Nanobody designs against a DUF3658 protein

The target was a DUF3658 domain-containing protein from Burkholderiaceae.

Target sequence: MTSRQEQAVQSLNAAQLQQIDEAIMRNVISNWRKVSRVVGTALVENSEHIKDIPDLFYAQRIGMLAAAGKLEITGDALDIRHTEVRLPTKA

Starting nanobody, numbered sequentially along the chain: EVKLVESGGGLVQPGGSLRLSCAASGSPSPPYYMGWYRQTPGKQRDLVADISSEGDAAYGDSVKGRFTISRDNTKNTVYLQMNSLKPEDTAVYYCYGFDYAFRPYWGQGTQVTVSS

All the structures and binding effects described here were inferred by computation, not observed in an experiment.

The first design carried A58S, in the binder's CDR2, and the change was predicted to boost binding. Alanine had only grazed the target's R33 and R37, and serine did the same. A hydroxyl may be more comfortable than a methyl beside those charged side chains, but no new contact explained the gain. This design became the current lead.

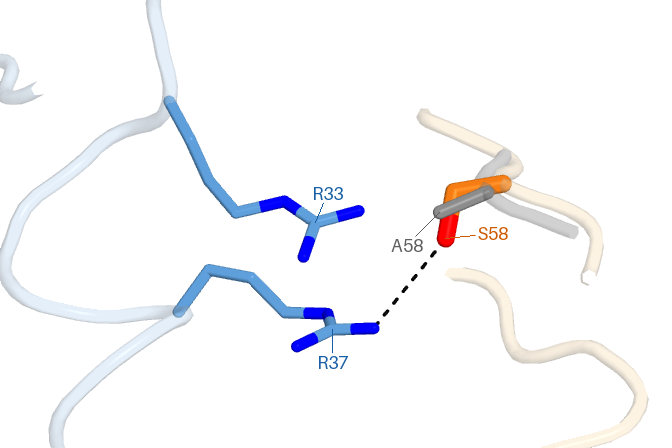
A58S beside the target's R33 and R37, with the old side chain in gray, the new one in orange and target residues in blue. Only one of the repeated predictions is pictured each time, with dashes for its possible hydrogen bonds; a bond that most other predictions lack is treated as absent in the text.

The next change was E54Y, also in CDR2, and the predicted hold on the target was looser. Glutamate had lain just within reach of the target's R81, whereas tyrosine found no stable contact. The binder's Y100 also lost its packing against R81, although its Y32 gained a hydrogen bond there and its Q44 packed against and hydrogen-bonded to the target's R26. Perhaps a negative charge near R81 had been useful even at a distance.

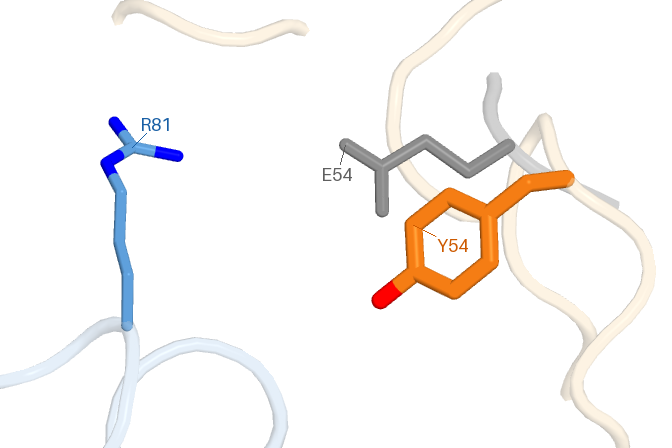
E54Y, shown with the target's R81.

Engineered into the current lead, F102V greatly loosened predicted binding. This CDR3 phenylalanine had nestled among the target's S36, V39, G40, L43, D55 and I80. With valine, the complex could not be modelled reliably. Valine is hydrophobic too, but it was probably too short to cover the same surface.

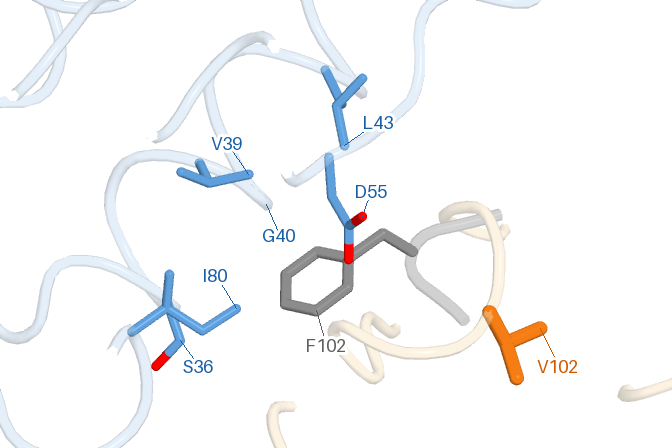
F102V among the target's S36, V39, G40, L43, D55 and I80.

The F98R design, another CDR3 variant, fell far below the current lead in predicted binding. F98 had rested on the target's G40 and V44, and arginine left no trustworthy arrangement to inspect. Glycine has no side chain, so it leaves a bare patch of helix on which a ring can lie. A flexible, charged residue was presumably a poor substitute.

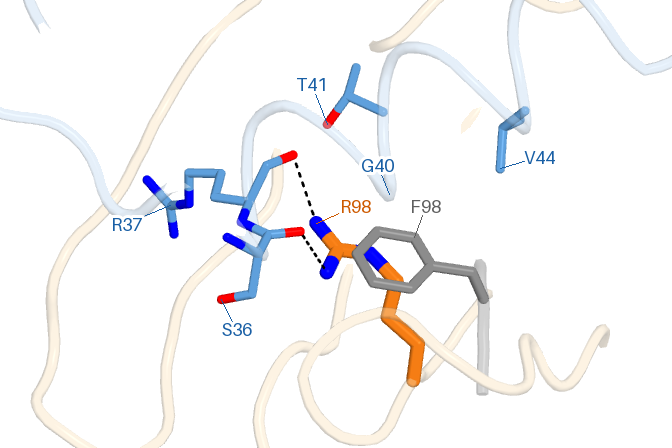
F98R with the target's S36, R37, G40, T41 and V44.

With Y33K, in CDR1, predicted binding deteriorated sharply. The tyrosine had packed against the target's R37, while the lysine design had no clear binding position. Aromatic rings pair well with the flat, positive end of arginine. Lysine removed the ring and brought a like charge, and either could have hurt.

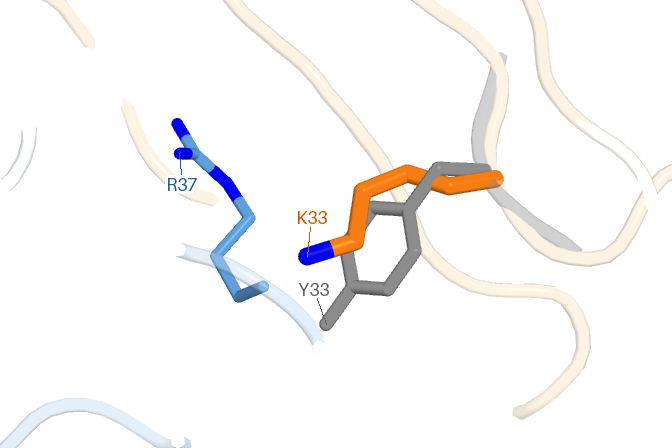
Y33K overlaid on the earlier design's pose, beside the target's R37.

The S58W design was predicted to gain strength over the current lead. Where serine had merely brushed the target's R33 and R37, tryptophan packed against R33. Its broad ring likely supplied a surface for the arginine that neither alanine nor serine could offer. This design became the current lead, and W58 was carried forward.

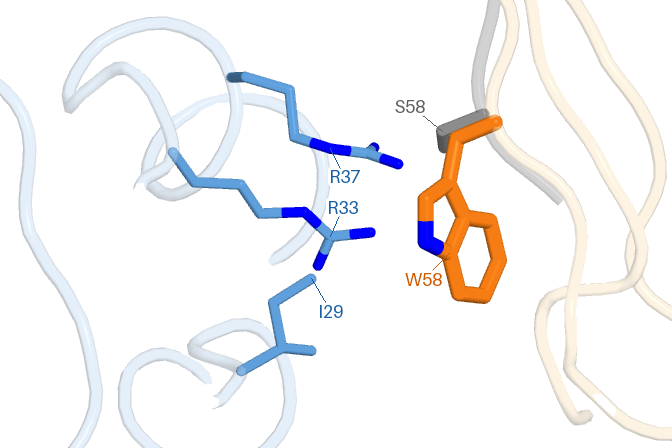
S58W with the target's I29, R33 and R37.

According to the model, F102W severely compromised binding. Phenylalanine's fit between the target's helix, D55 and I80 gave way to a complex too uncertain to interpret. As valine had also fared badly, the site seemed to select for size and shape, and the larger ring may simply not have fitted.

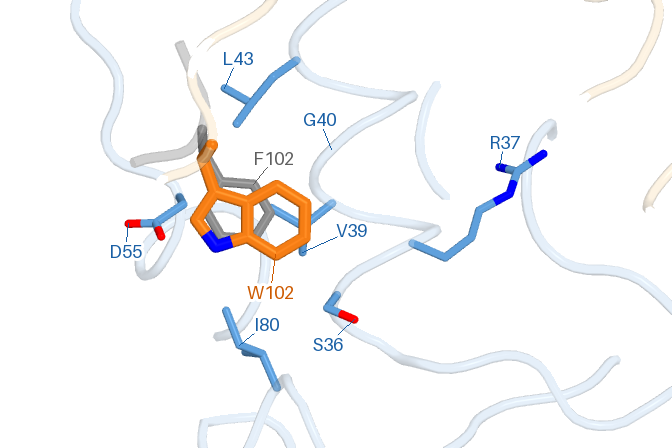
F102W among the target's S36, R37, V39, G40, L43, D55 and I80.

Then came D50Q, in CDR2, and the predicted hold was much looser. Aspartate had formed a salt bridge with the target's R37. Glutamine packed against R37 and hydrogen-bonded to both it and T41, while the binder's Y96 lost its packing on T41. The new contacts looked respectable, but apparently neutral hydrogen bonds could not make up for the charge pair.

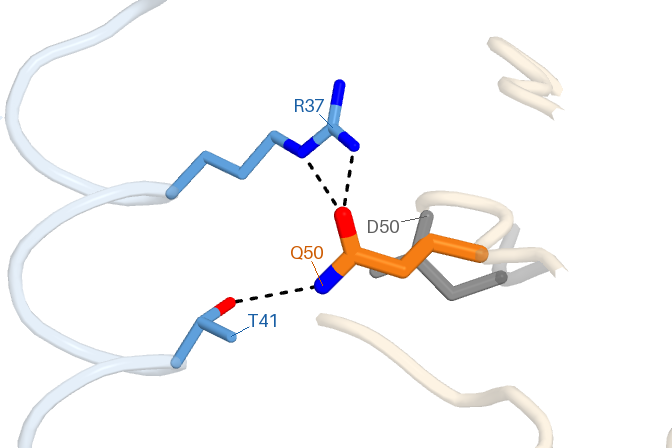
D50Q beside the target's R37 and T41.

Introducing Y96L into the current lead's CDR3 loosened predicted binding a great deal. Tyrosine had lain against the target's T41 and V44, and with leucine no dependable complex emerged. Hydrophobicity alone seemed insufficient, perhaps because leucine lacks the reach and flat face of the ring.

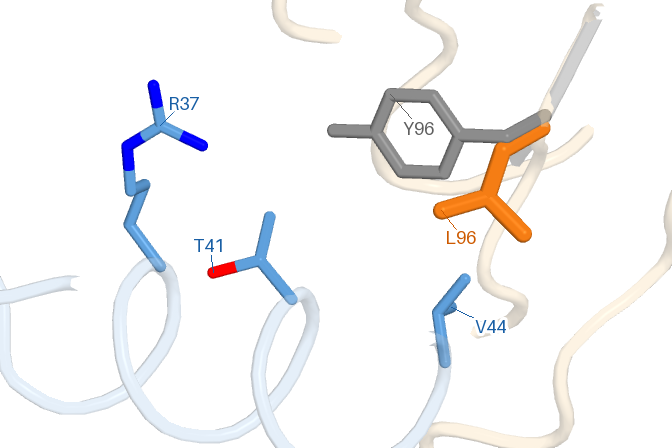
Y96L overlaid on the earlier design's pose, with the target's R37, T41 and V44.

F102V was tried again, now alongside W58, and its predicted binding fell far short of the current lead's. Once more, replacing the ring that lay against the target's V39, L43 and their neighbours left the binder's placement unresolved. Better packing in CDR2 evidently could not compensate for this loss in CDR3.

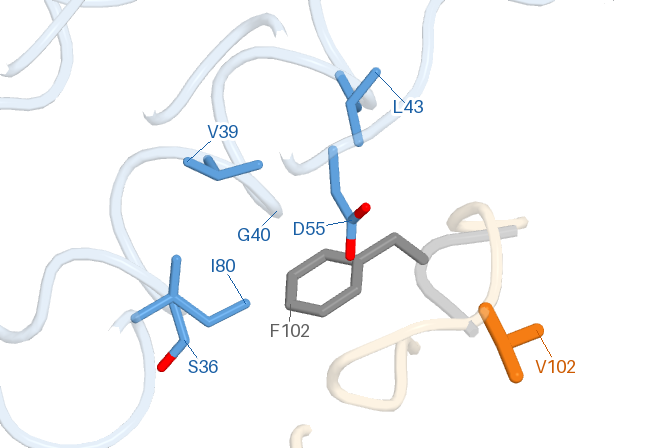
F102V in the W58 background, with the target's S36, V39, G40, L43, D55 and I80.

For Y100F, in CDR3, predicted binding remained about the same. Phenylalanine packed against the target's R81 just as tyrosine had, which suggested that the ring did the work and the hydroxyl was dispensable. With no clear gain, the current lead kept Y100.

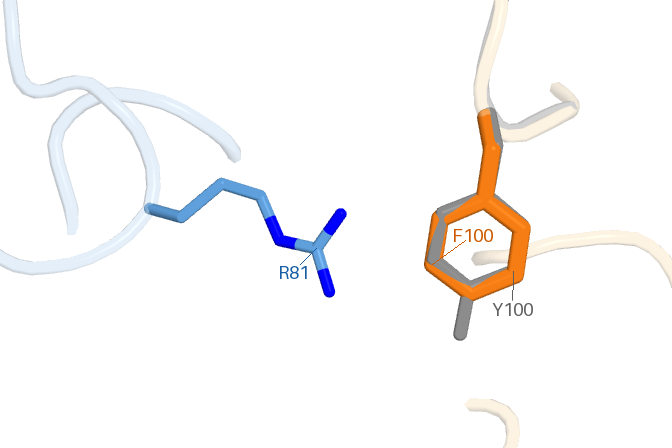
Y100F beside the target's R81.

The F102A design lost a great deal of predicted strength against the current lead. Only a methyl remained where the ring had met the target's V39, L43 and I80, and no credible binding geometry was found. Alanine probably left that nonpolar site largely empty.

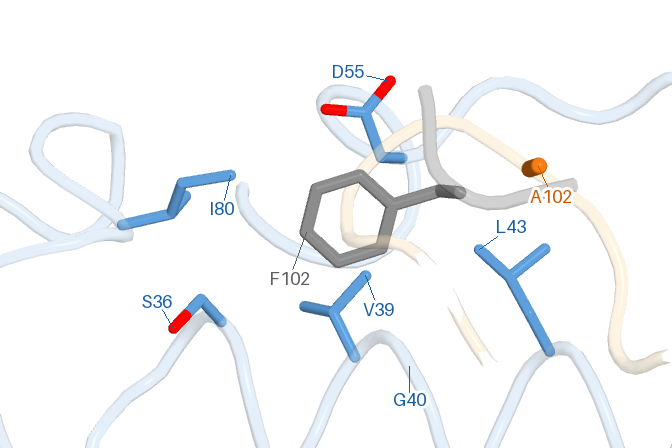
F102A overlaid on the earlier design's pose, among the target's S36, V39, G40, L43, D55 and I80.

In the calculations, Y96N appeared to compromise binding badly. Asparagine still touched the target's V44 but no longer packed on T41. The binder's F98 picked up T41, and its R45 formed a salt bridge with the target's E48, yet neither rescued the design. As with leucine, a smaller side chain seemed unable to stand in for tyrosine.

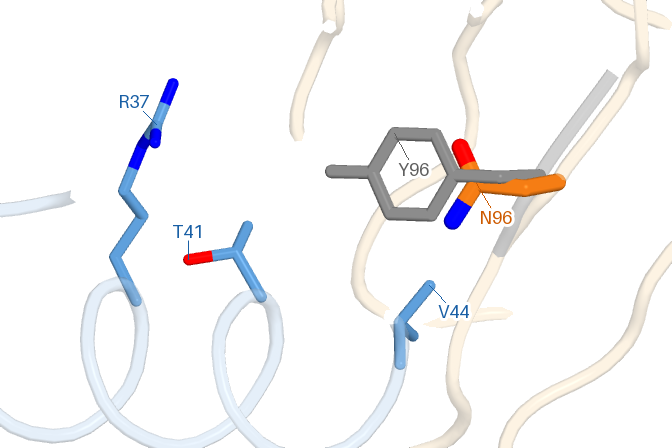
Y96N with the target's R37, T41 and V44.

With the change F102G, the modelled hold on the target was far looser. Nothing was left of the side chain that had sat against the target's helix and I80, and the complex was poorly defined. Besides vacating the site, glycine may have made CDR3 more flexible.

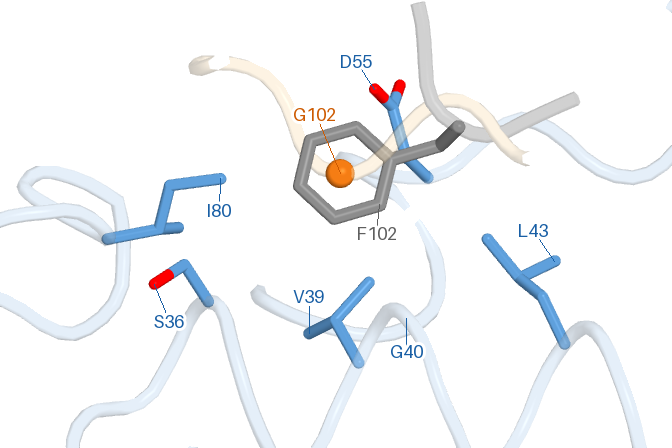
F102G among the target's S36, V39, G40, L43, D55 and I80.

Placed in the current lead, Y100K loosened predicted binding. Tyrosine had packed on the target's R81, but lysine made no lasting contact. Since phenylalanine had been tolerated, the likely causes were the missing ring and a positive charge near arginine. The penalty was milder than for lysine at binder position 33.

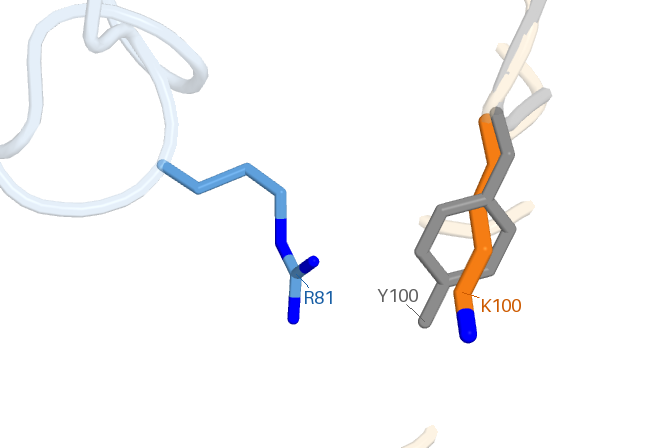
Y100K beside the target's R81.

The P104M design, in CDR3, was predicted to bind far less well than the current lead. Proline had fitted against the target's V44 and S47, whereas methionine yielded no convincing complex. Proline is compact and restricts the backbone, so a long, flexible replacement may have disturbed both the local fit and the loop's shape.

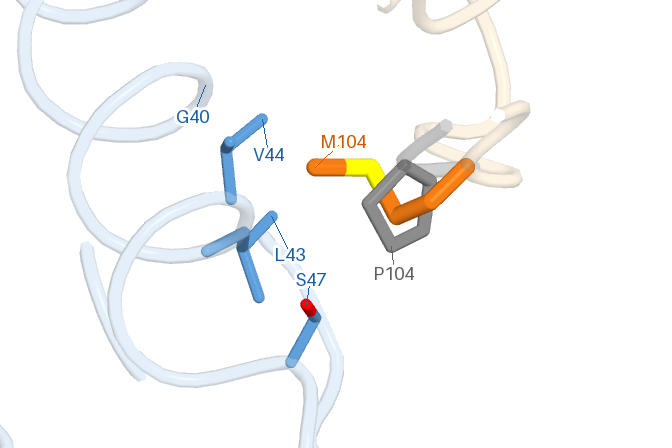
P104M with the target's G40, L43, V44 and S47.

With Y96R, predicted binding deteriorated steeply. The ring that had covered the target's T41 and V44 was gone, and the binder could not be placed with any certainty. Arginine has length, but its charge probably suited this uncharged patch poorly. Nonpolar, polar and charged replacements had now all fallen well short of tyrosine.

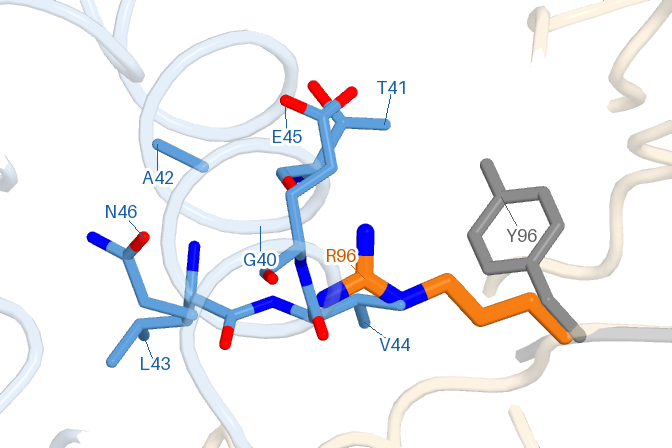
Y96R overlaid on the earlier design's pose, with the target's helix from G40 to N46.

The P104F design lost much of the current lead's predicted strength. Phenylalanine kept proline's contact with the target's V44 and reached G40 and L43, but gave up S47. Meanwhile the binder's framework Y37 traded its hydrogen bond and packing with the target's E45 for packing on V44, and the binder's Y96 lost V44. The added bulk seemed to disrupt its neighbours, consistent with the methionine result.

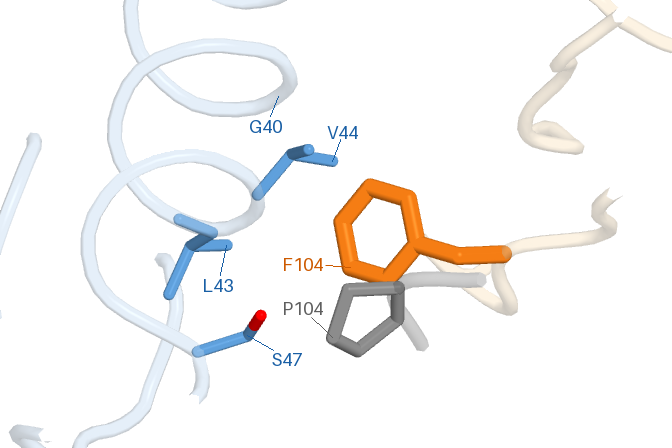
P104F with the target's G40, L43, V44 and S47.

According to the model, D50N strongly compromised binding. Asparagine only skimmed the target's R37 and T41, and the salt bridge to R37 disappeared. A new hydrogen bond from the binder's Y96 to T41 did not compensate. Asparagine is nearly the same size as aspartate, so this result, together with glutamine's, pointed to the negative charge as what mattered.

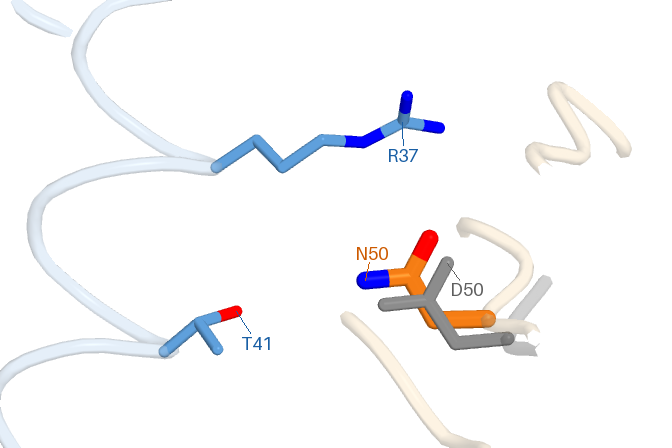
D50N beside the target's R37 and T41.

The best design overall was the one with W58, reached through A58S and then S58W. It differed from the start at that position alone, and was predicted to bind far better, with a confidently modelled interface.

Final sequence: EVKLVESGGGLVQPGGSLRLSCAASGSPSPPYYMGWYRQTPGKQRDLVADISSEGDAWYGDSVKGRFTISRDNTKNTVYLQMNSLKPEDTAVYYCYGFDYAFRPYWGQGTQVTVSS

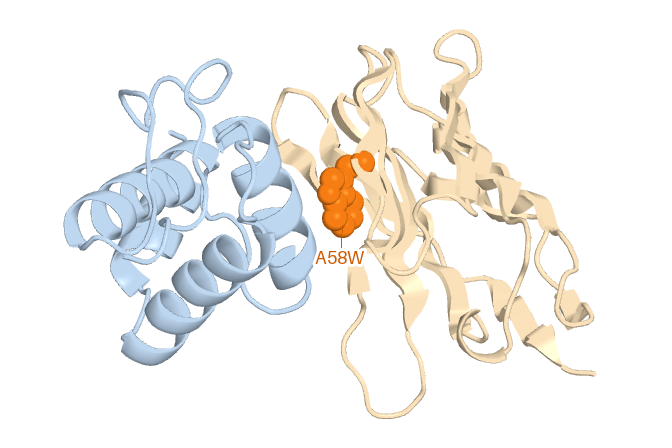
The whole final complex, with the target in pale blue, the binder in pale orange and the changed side chain, W58, as orange spheres.

So what did this target want? The predictions favored a closely fitted, largely aromatic surface along its helix from S36 to S47. That meant the binder's F102 against the target's V39, L43 and I80, F98 over G40 and V44, Y96 over T41 and V44, and a compact P104 against V44 and S47. The binder's Y32, Y37 and W106 added packing and hydrogen bonds with the target's S36, E45, V44 and S47, though they were never varied.

Facing the target's arginines, the predictions favored rings and negative charge: the binder's D50 and Y33 for R37, W58 for R33, and tyrosine or phenylalanine at position 100 for R81, with E54 retained nearby. They argued against lysine beside those arginines, neutralizing D50, arginine at binder positions 96 and 98, shrinking Y96, enlarging P104, and making F102 either smaller or larger. The predicted gain came from leaving that core intact and giving a small, lightly engaged residue a ring that could reach the target's R33.